The target was a polymerase beta nucleotidyltransferase domain-containing protein from Aquificales, possibly a single domain of it: MRLYDFEKKALKRIFEDFDGEIYIFGSRLKNDKKGGDIDIILKPKKKLFLKDILKIQAKYFLLTDTNIDIIQYDENNPFIKEVMKNAKKLDLSSL

The starting binder was an antibody Fv: VH: EVQLVESGGGLVQPGGSLRLSCAASGFNFSYRYMSWVRQAPGKGLEWVSVIKSDGNTYYADSVKGRFTISRHNSKNTLYLQMNSLRAEDTAVYYCARGNPLFGVWGQGTTVTVSS VL: DIVMTQSPSFLSASVGDRVTITCRASQGIIFFLAWYQQKPGKAPKLLIYAADDLFSGVPSRFSGSGSGTEFTLTISSLQPEDFATYYCQQSNSSSPSTFGQGTKLEIK

Computed backbone of the complex, before any changes:
């Protein structure tokens, strides 16, 4: 999992009050070139609205000048189920 | 500690030129958007220009064609070249990190355009 | 450009008061509205972004609300250090970003 120190700090900040599981997927799990957006699946204990997700993304951009792509877990979405096979749970305390 | 320190302000005649500098420290400068925001005496805030981390630049209409924002990433320095200065360019010029939101500010440098 | 209009331009209040400052956008900006505080001779300081989210280190007596075109900044119990000028800013990531004309808050 490839994350710079400033990204780790920003992730801790945007999710500090989040209640649920956080997963990372996509290019940041691979040993390819540096860069690429951080791709996140949230599995919250209480369902989030689109506005809540947009505000979390806005906070990440404020802290970093880079985008973060966040989607909410949906057990009925075939794309999300496929992605979850290789997604890695993010432990904020270990960042 | 994150710091932004502006310099290069002064008194200049209309039509003249000045170059402002902003020394940045305490963060990875090359990854961040950097902006200039100005404040005329007794007036509010006006965004002037941004340079993105990829080097792309954008300007307020009031300064397009006269001002040039630039950066030197290895020196952690932001610049504003101001040409064809007018009386209405008189302001405190702030260096700020980010765009459109400004979470970190310098203390400003004063530019006075007067004959 | 999106014009941001603040009211009032000037407000006199006492320590402990609840104060409210209003900002109106000439076009809808969803919730992309920020508030800044500026003390004399100092640079502005970001207080609130995304209409209601407090920036790091900002006291909880500051709060924001609104969406679309109408927004408010509220200070629930005014402290001596809160006497300053307050600016709203549309932050809808489009250039140019625009600010309101400011609201000066003074001690009564």
């Amino acid at each position: 999992m490839r994350l710079y120190d400033f990204e780790k700090k920003a992730l801790k900040r945007i999710f500090e009050d989040f209640d649920g599981e956080i997963y990372i997927f996509g290019s940041r799990l691979k040993n390819d070139k540096k860069g690429g957006d951080i791709d996140i699946i949230l599995k919250p204990k209480k369902k989030l609205f689109l506005k809540d997700i947009l505000k979390i993304q806005a906070k990440y951009f404020l802290l970093t000048d880079t985008n973060i792509d966040i989607i909410q877990y949906d057990e009925n979405n075939p794309f999300i189920k496929e992605v979850m096979k290789n997604a890695k749970k993010l432990d904020l305390s270990s960042l | 500690e994150v710091q932004l320190v502006e310099s290069g302000g002064g008194l200049v005649q209309p039509g003249g030129s000045l170059r402002l500098s902003c020394a940045a420290s305490g963060f990875n400068f090359s990854y961040r958007y950097m902006s200039w925001v100005r404040q005329a005496p007794g007036k509010g805030l006006e965004w002037v220009s941004v340079i993105k981390s990829d080097g792309n630049t954008y300007y307020a209409d009031s300064v397009k064609g006269r001002f040039t924002i630039s950066r030197h990433n290895s020196k952690n320095t932001l610049y504003l070249q101001m040409n064809s200065l007018r009386a209405e360019d008189t302001a405190v010029y702030y260096c700020a990190r980010g765009n459109p939101l400004f979470g970190v500010w310098g203390q400003g440098t004063t530019v006075t355009v007067s004959s | 450009d999106i014009v941001m209009t603040q009211s009032p331009s000037f407000l006199s209040a006492s320590v402990g008061d609840r104060v409210t400052i209003t900002c109106r956008a000439s076009q809808g900006i969803i919730f992309f509205l920020a508030w800044y505080q500026q003390k004399p001779g100092k640079a502005p300081k970001l207080l609130i972004y995304a209409a209601d989210d407090l920036f790091s280190g900002v006291p909880s007596r500051f709060s924001g609300s609104g969406s679309g075109t109408e927004f408010t900044l509220t200070i629930s119990s005014l402290q001596p250090e809160d006497f300053a000028t307050y600016y709203c800013q549309q932050s809808n990531s489009s250039s140019p970003s625009t600010f309101g004309q400011g609201t000066k808050l003074e001690i009564k």

Heavy- and light-chain residues are prefixed H: and L:, target residues have no prefix, and numbering is sequential along each chain. The site comprised helical residues Phe6, Arg13, Ile14, Lys55, Ala58, Lys59, Phe61, Leu62, Leu63 and Thr64, and loop residues Tyr4, Asp65 and Thr66. All structures and binding outcomes were computer predictions, not measurements. The starting design served as the current lead until displaced.

The first mutant, H:Arg32→Lys, altered a CDR-H1 arginine that formed a salt bridge with Asp65, lay against Thr64 and hydrogen-bonded to the backbone of Leu62 and Leu63. Its predicted affinity was far lower than that of the current lead. The antibody could no longer be placed reliably. Lysine kept the charge, so the branched guanidinium group, which can donate hydrogen bonds in several directions, was probably what mattered.

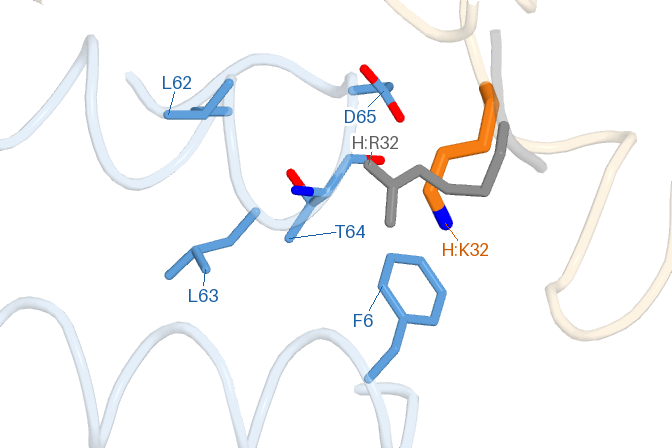
H:Arg32→Lys with Phe6, Leu62, Leu63, Thr64 and Asp65, showing the old side chain in gray, the new in orange and target residues in blue. In every panel, a dashed line is a polar contact in that particular model; the text follows the consensus of the predictions, so the two can differ.

H:Tyr31→Asp replaced the neighbouring ring, which rested on Phe6. The computed binding outlook was negative. Aspartate only grazed Phe6, Thor64 and Asp65, and was presumably too short and polar to cover the phenyl ring.

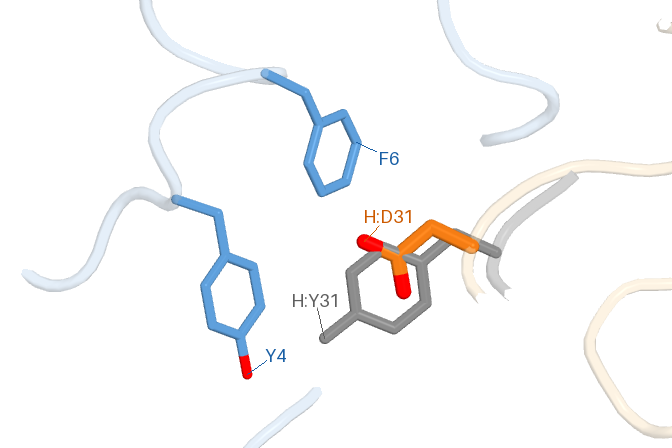
H:Tyr31→Asp beside Tyr4 and Phe6.

L:Phe31→Ser/L:Tyr49→Gly/L:Ser56→Glu changed a CDR-L1 phenylalanine lying against Lys51, Leu54 and Lys55, a framework tyrosine against Lys59 and Leu62, and a CDR-L2 serine just reaching Arg13. For this binder, the swaps were predicted to hinder binding severely. No dependable complex emerged. Losing both aromatic surfaces was a plausible cause, though no swap was isolated.

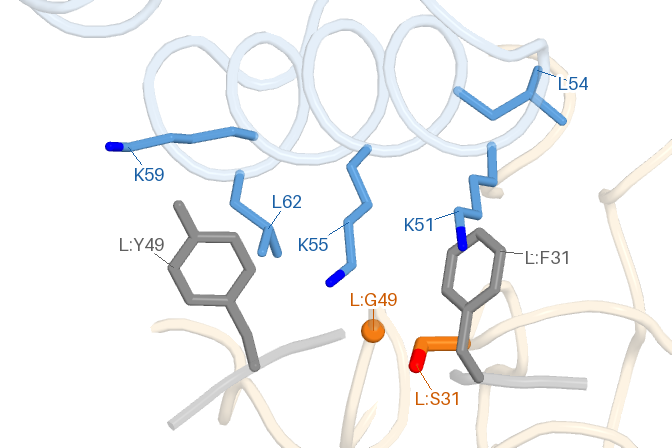
L:Phe31→Ser/L:Tyr49→Gly with Lys51, Leu54, Lys55, Lys59 and Leu62.

H:Asn56→Ser/H:Gly98→Asn involved a CDR-H2 residue without lasting target contact and a CDR-H3 glycine that brushed Asp65. When binding was modelled, the pair hurt it greatly. The binding mode became uncertain. Crowding near Asp65 was one possibility, but an indirect effect of the serine could not be excluded.

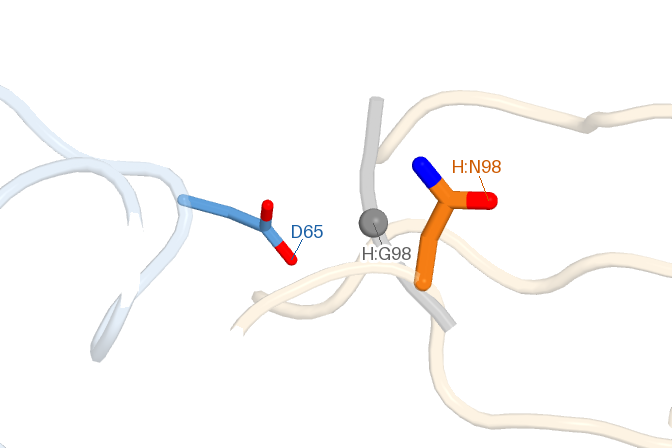
H:Gly98→Asn near Asp65.

In H:Tyr33→Trp/L:Phe55→Tyr, the original CDR-H1 tyrosine contacted Phe61 and Asp65 and hydrogen-bonded to the latter through its own backbone, while the CDR-L2 phenylalanine rested on Leu62. Introduced together, the swaps compromised predicted affinity. Both new rings kept the old contacts, which therefore did not explain the loss.

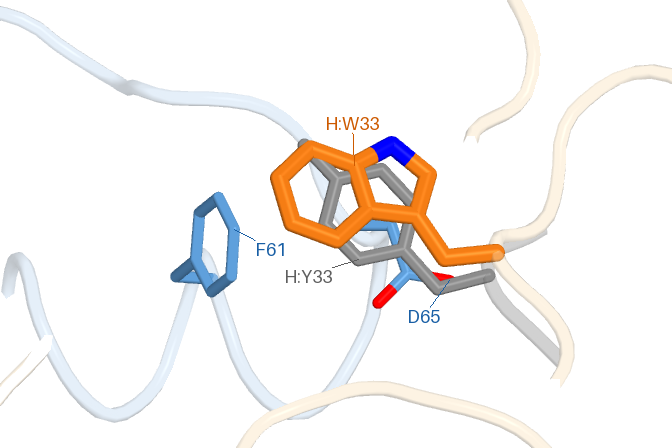
H:Tyr33→Trp in the double mutant, with Phe61 and Asp65.

H:Tyr33→Trp was then made alone, replacing the same partner of Phe61 and Asp65. Modelled affinity was again lower than that of the current lead. The contacts persisted here too, but this swap was evidently unfavourable by itself, perhaps because the larger indole fitted less comfortably.

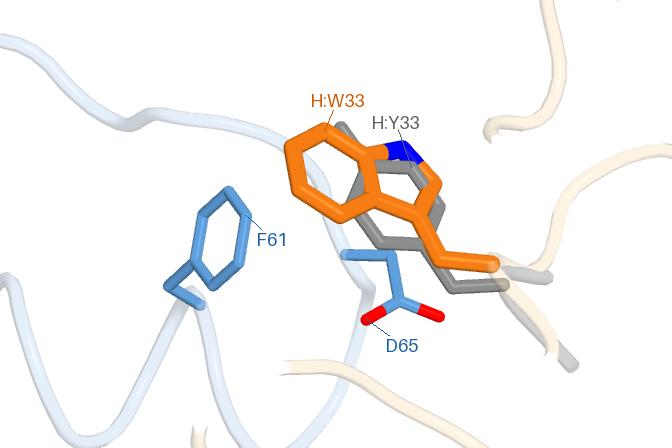
H:Tyr33→Trp alone, with Phe61 and Asp65.

H:Gly98→Arg/L:Phe31→Met/L:Tyr49→Val replaced the glycine near Asp65, the ring on Lys51, Leu54 and Lys55, and the ring on Lys59 and Leu62. The predicted outlook for binding was strongly negative. No trustworthy bound arrangement was found. Arginine may have lacked room, or the new hydrophobic side chains may have been poor substitutes for flat rings.

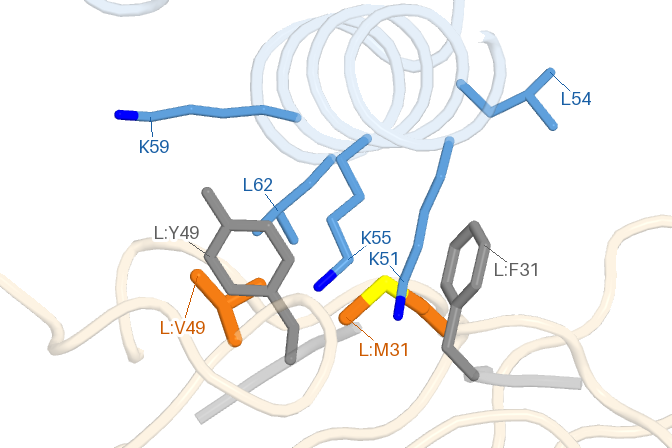
L:Phe31→Met/L:Tyr49→Val, superimposed on the earlier design's pose, with Lys51, Leu54, Lys55, Lys59 and Leu62.

H:Gly98→Glu changed only the glycine bordering Asp65. In this binder, it was predicted to hinder binding greatly. The antibody's position was again unresolved. The likeliest reading was that this position needed glycine's small size or backbone freedom, with repulsion from Asp65 a possible extra penalty.

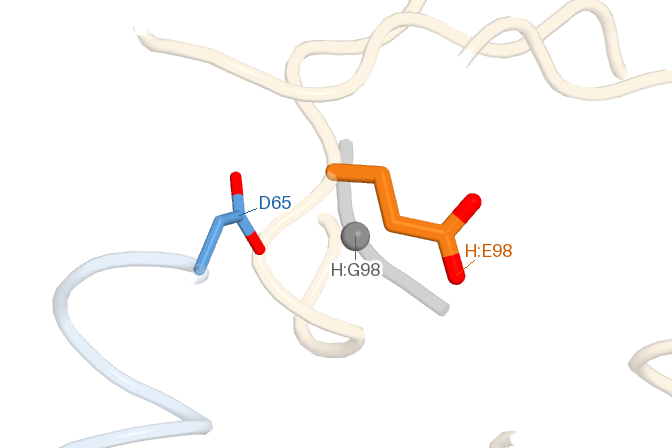
H:Gly98→Glu near Asp65.

H:Asn99→Gly/L:Ser93→Pro altered a CDR-H3 asparagine that skimmed Phe61 and Asp65 and a CDR-L3 serine with no persistent contact. Binding was computed for the pair, which helped it, and the mutant became the current lead. L:Pro93 settled against Phe61, while H:Gly99 only brushed Asp65. Elsewhere, H:Tyr31 gained packing and a hydrogen bond with Tyr4, and H:Pro100 met Leu62. In exchange, H:Arg32 lost its bond to the Leu62 backbone, L:Phe31 left Lys51 and L:Leu46 left Leu62. Proline's nonpolar ring and glycine's flexibility may have let the interface reseat, although their contributions could not be separated.

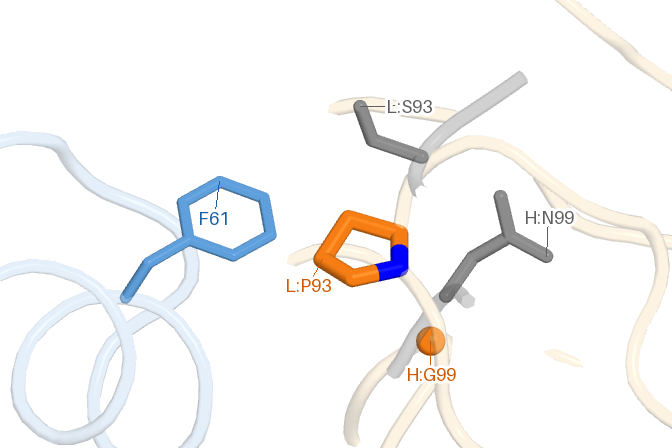
H:Asn99→Gly/L:Ser93→Pro with Phe61.

H:Pro100→Tyr replaced the CDR-H3 proline now resting on Leu62. Once introduced, it improved predicted affinity and was carried forward. The tyrosine lay against Phe61 instead, suggesting that contact between aromatic rings was worth more than proline's contact with leucine.

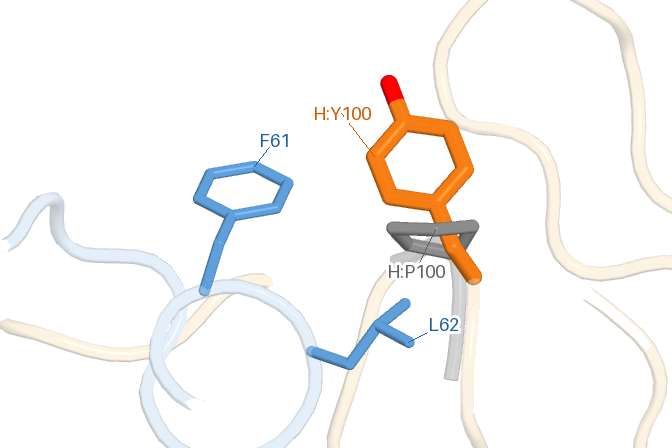
H:Pro100→Tyr with Phe61 and Leu62.

H:Tyr31→Lys/L:Phe55→Met/L:Ser91→Asn changed the tyrosine that covered Tyr4 and Phe6 and hydrogen-bonded to Tyr4, a phenylalanine by now only grazing Arg13 and Leu63, and a CDR-L3 serine marginally touching Leu62. The mutant's predicted affinity was higher than that of the current lead, which it replaced. H:Lys31 lost the hydrogen bond but still lay on both rings, probably through its long aliphatic stem, which aspartate had lacked. The other new residues remained peripheral. The H:Gly99 backbone gained a hydrogen bond to Asp65 and L:Asp53 a salt bridge with Arg13, while H:Tyr33 lost its packing on Phe61. These new polar links may have produced the gain, but no single swap could be credited.

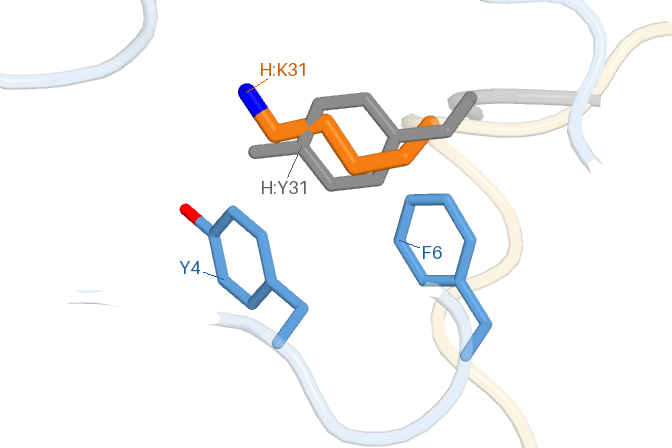
H:Tyr31→Lys beside Tyr4 and Phe6.

H:Gly98→Phe put an aromatic ring in place of the glycine still skirting Asp65. The modelled binding outlook was sharply negative. Phenylalanine likewise made only glancing contact with Asp65, so the contacts offered no explanation. Since a neutral residue had fared badly as well as an acidic one, bulk or loop geometry seemed more important than charge.

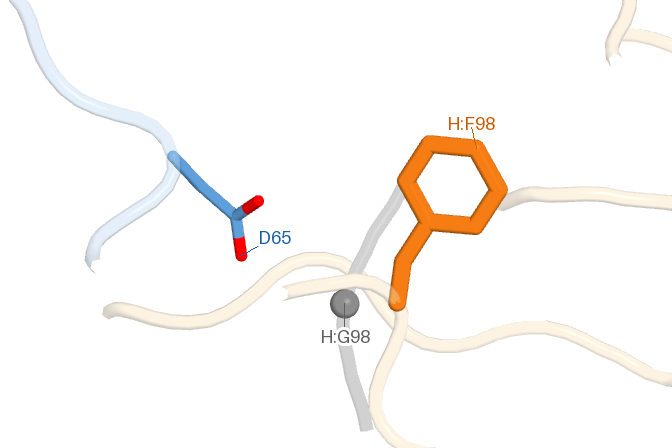
H:Gly98→Phe near Asp65.

H:Tyr33→Asn/H:Gly98→Asn replaced that glycine together with the tyrosine that held Asp65 by packing and a backbone hydrogen bond. For this binder, the combination was predicted to hinder binding severely. Both asparagines contacted and hydrogen-bonded to Asp65, while H:Tyr100 gained packing on Leu62 and backbone-to-backbone bonds with Leu62 and Leu63. However, H:Arg32 lost its Asp65 salt bridge, its Thor64 packing and its bond to the Leu63 backbone. The new bonds apparently could not compensate for disengaging the arginine.

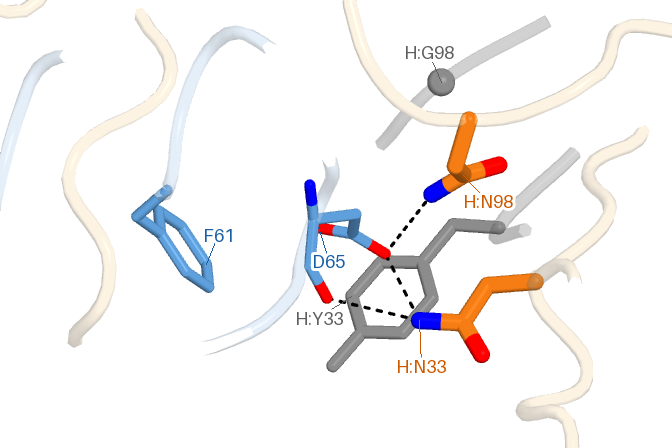
H:Tyr33→Asn/H:Gly98→Asn with Phe61 and Asp65.

H:Tyr33→Arg exchanged the same tyrosine on Asp65 for a positively charged residue. When binding was computed, the swap hurt it. Arginine lay against Phe61 and Asp65 but formed no salt bridge, and the backbone hydrogen bond disappeared. Because tryptophan had kept that bond and still lost ground, tyrosine's particular size and shape probably suited the position.

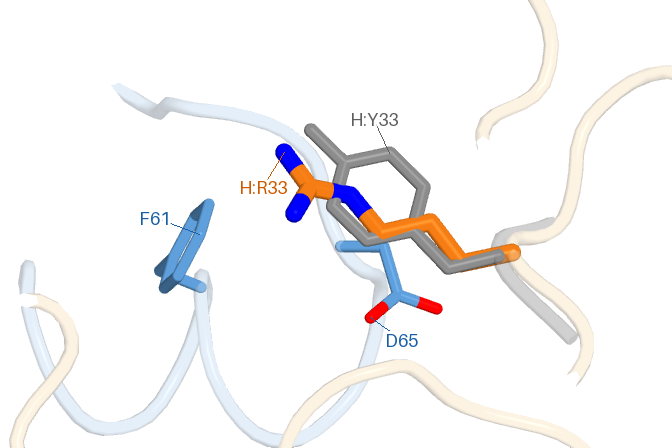
H:Tyr33→Arg with Phe61 and Asp65.

H:Tyr33→Gly/H:Gly98→Pro/L:Asp53→Asn altered the tyrosine and glycine beside Asp65, plus a CDR-L2 aspartate that rested on Lys59 and formed salt bridges with it and Arg13. Introduced into the current lead, the swaps greatly compromised predicted affinity. No reliable complex was obtained. Loss of the ring, a constrained CDR-H3 backbone and removal of the negative charge could each have contributed.

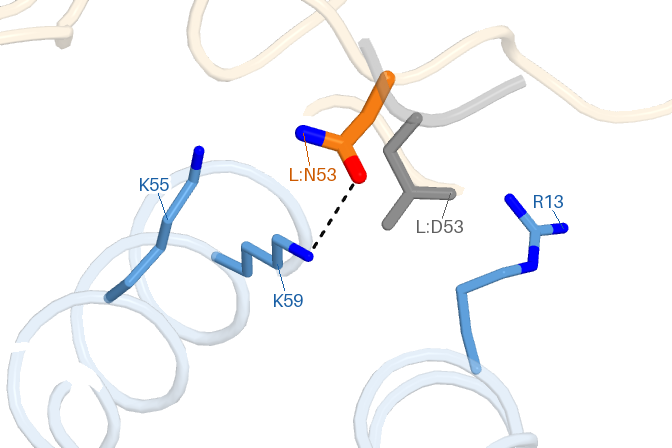
L:Asp53→Asn with Arg13, Lys55 and Lys59.

The best design overall carried H:Tyr31→Lys/H:Asn99→Gly/H:Pro100→Tyr/L:Phe55→Met/L:Ser91→Asn/L:Ser93→Pro. Its interface was modelled with confidence, and it was predicted to bind far better than the start. Its sequence was: VH: EVQLVESGGGLVQPGGSLRLSCAASGFNFSKRYMSWVRQAPGKGLEWVSVIKSDGNTYYADSVKGRFTISRHNSKNTLYLQMNSLRAEDTAVYYCARGGYLFGVWGQGTTVTVSS VL: DIVMTQSPSFLSASVGDRVTITCRASQGIIFFLAWYQQKPGKAPKLLIYAADDLMSGVPSRFSGSGSGTEFTLTISSLQPEDFATYYCQQNNPSSPSTFGQGTKLEIK

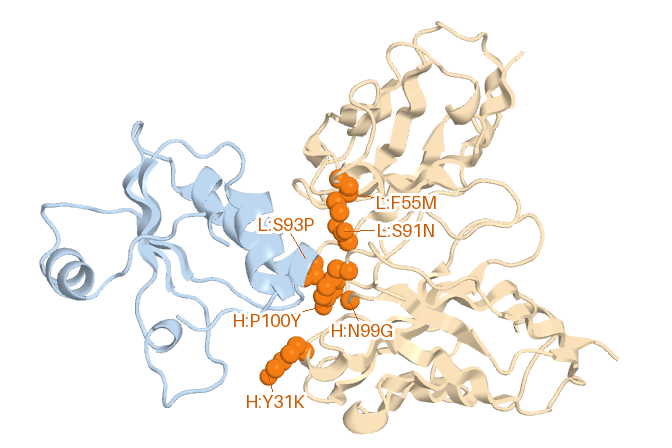
The whole final complex, with the target in pale blue, the binder in pale orange and side chains differing from the start as orange spheres.

Taken together, the predictions favoured a binder that held Asp65 with arginine at H:32, tyrosine at H:33 and the backbone of glycine at H:99. They favoured nonpolar cover for the adjoining helix: H:Tyr100 and L:Pro93 on Phe61, H:Leu101 and L:Phe32 on Leu62, L:Phe31 on Lys55 and Ala58, and L:Tyr49 on Lys59 and Leu63. The preferred design also had a side chain at H:31 long enough to lie across Tyr4 and Phe6, and acids facing the basic residues, with L:Asp52 at Lys55 and L:Asp53 at Arg13 and Lys59. The predictions argued against lysine at H:32, aspartate at H:31, tryptophan or arginine at H:33 and, from combined swaps only, removing the rings at L:31 and L:49. Most consistently, they favoured keeping H:Gly98: although it scarcely touched the target, every mutant that replaced it was predicted to bind far worse.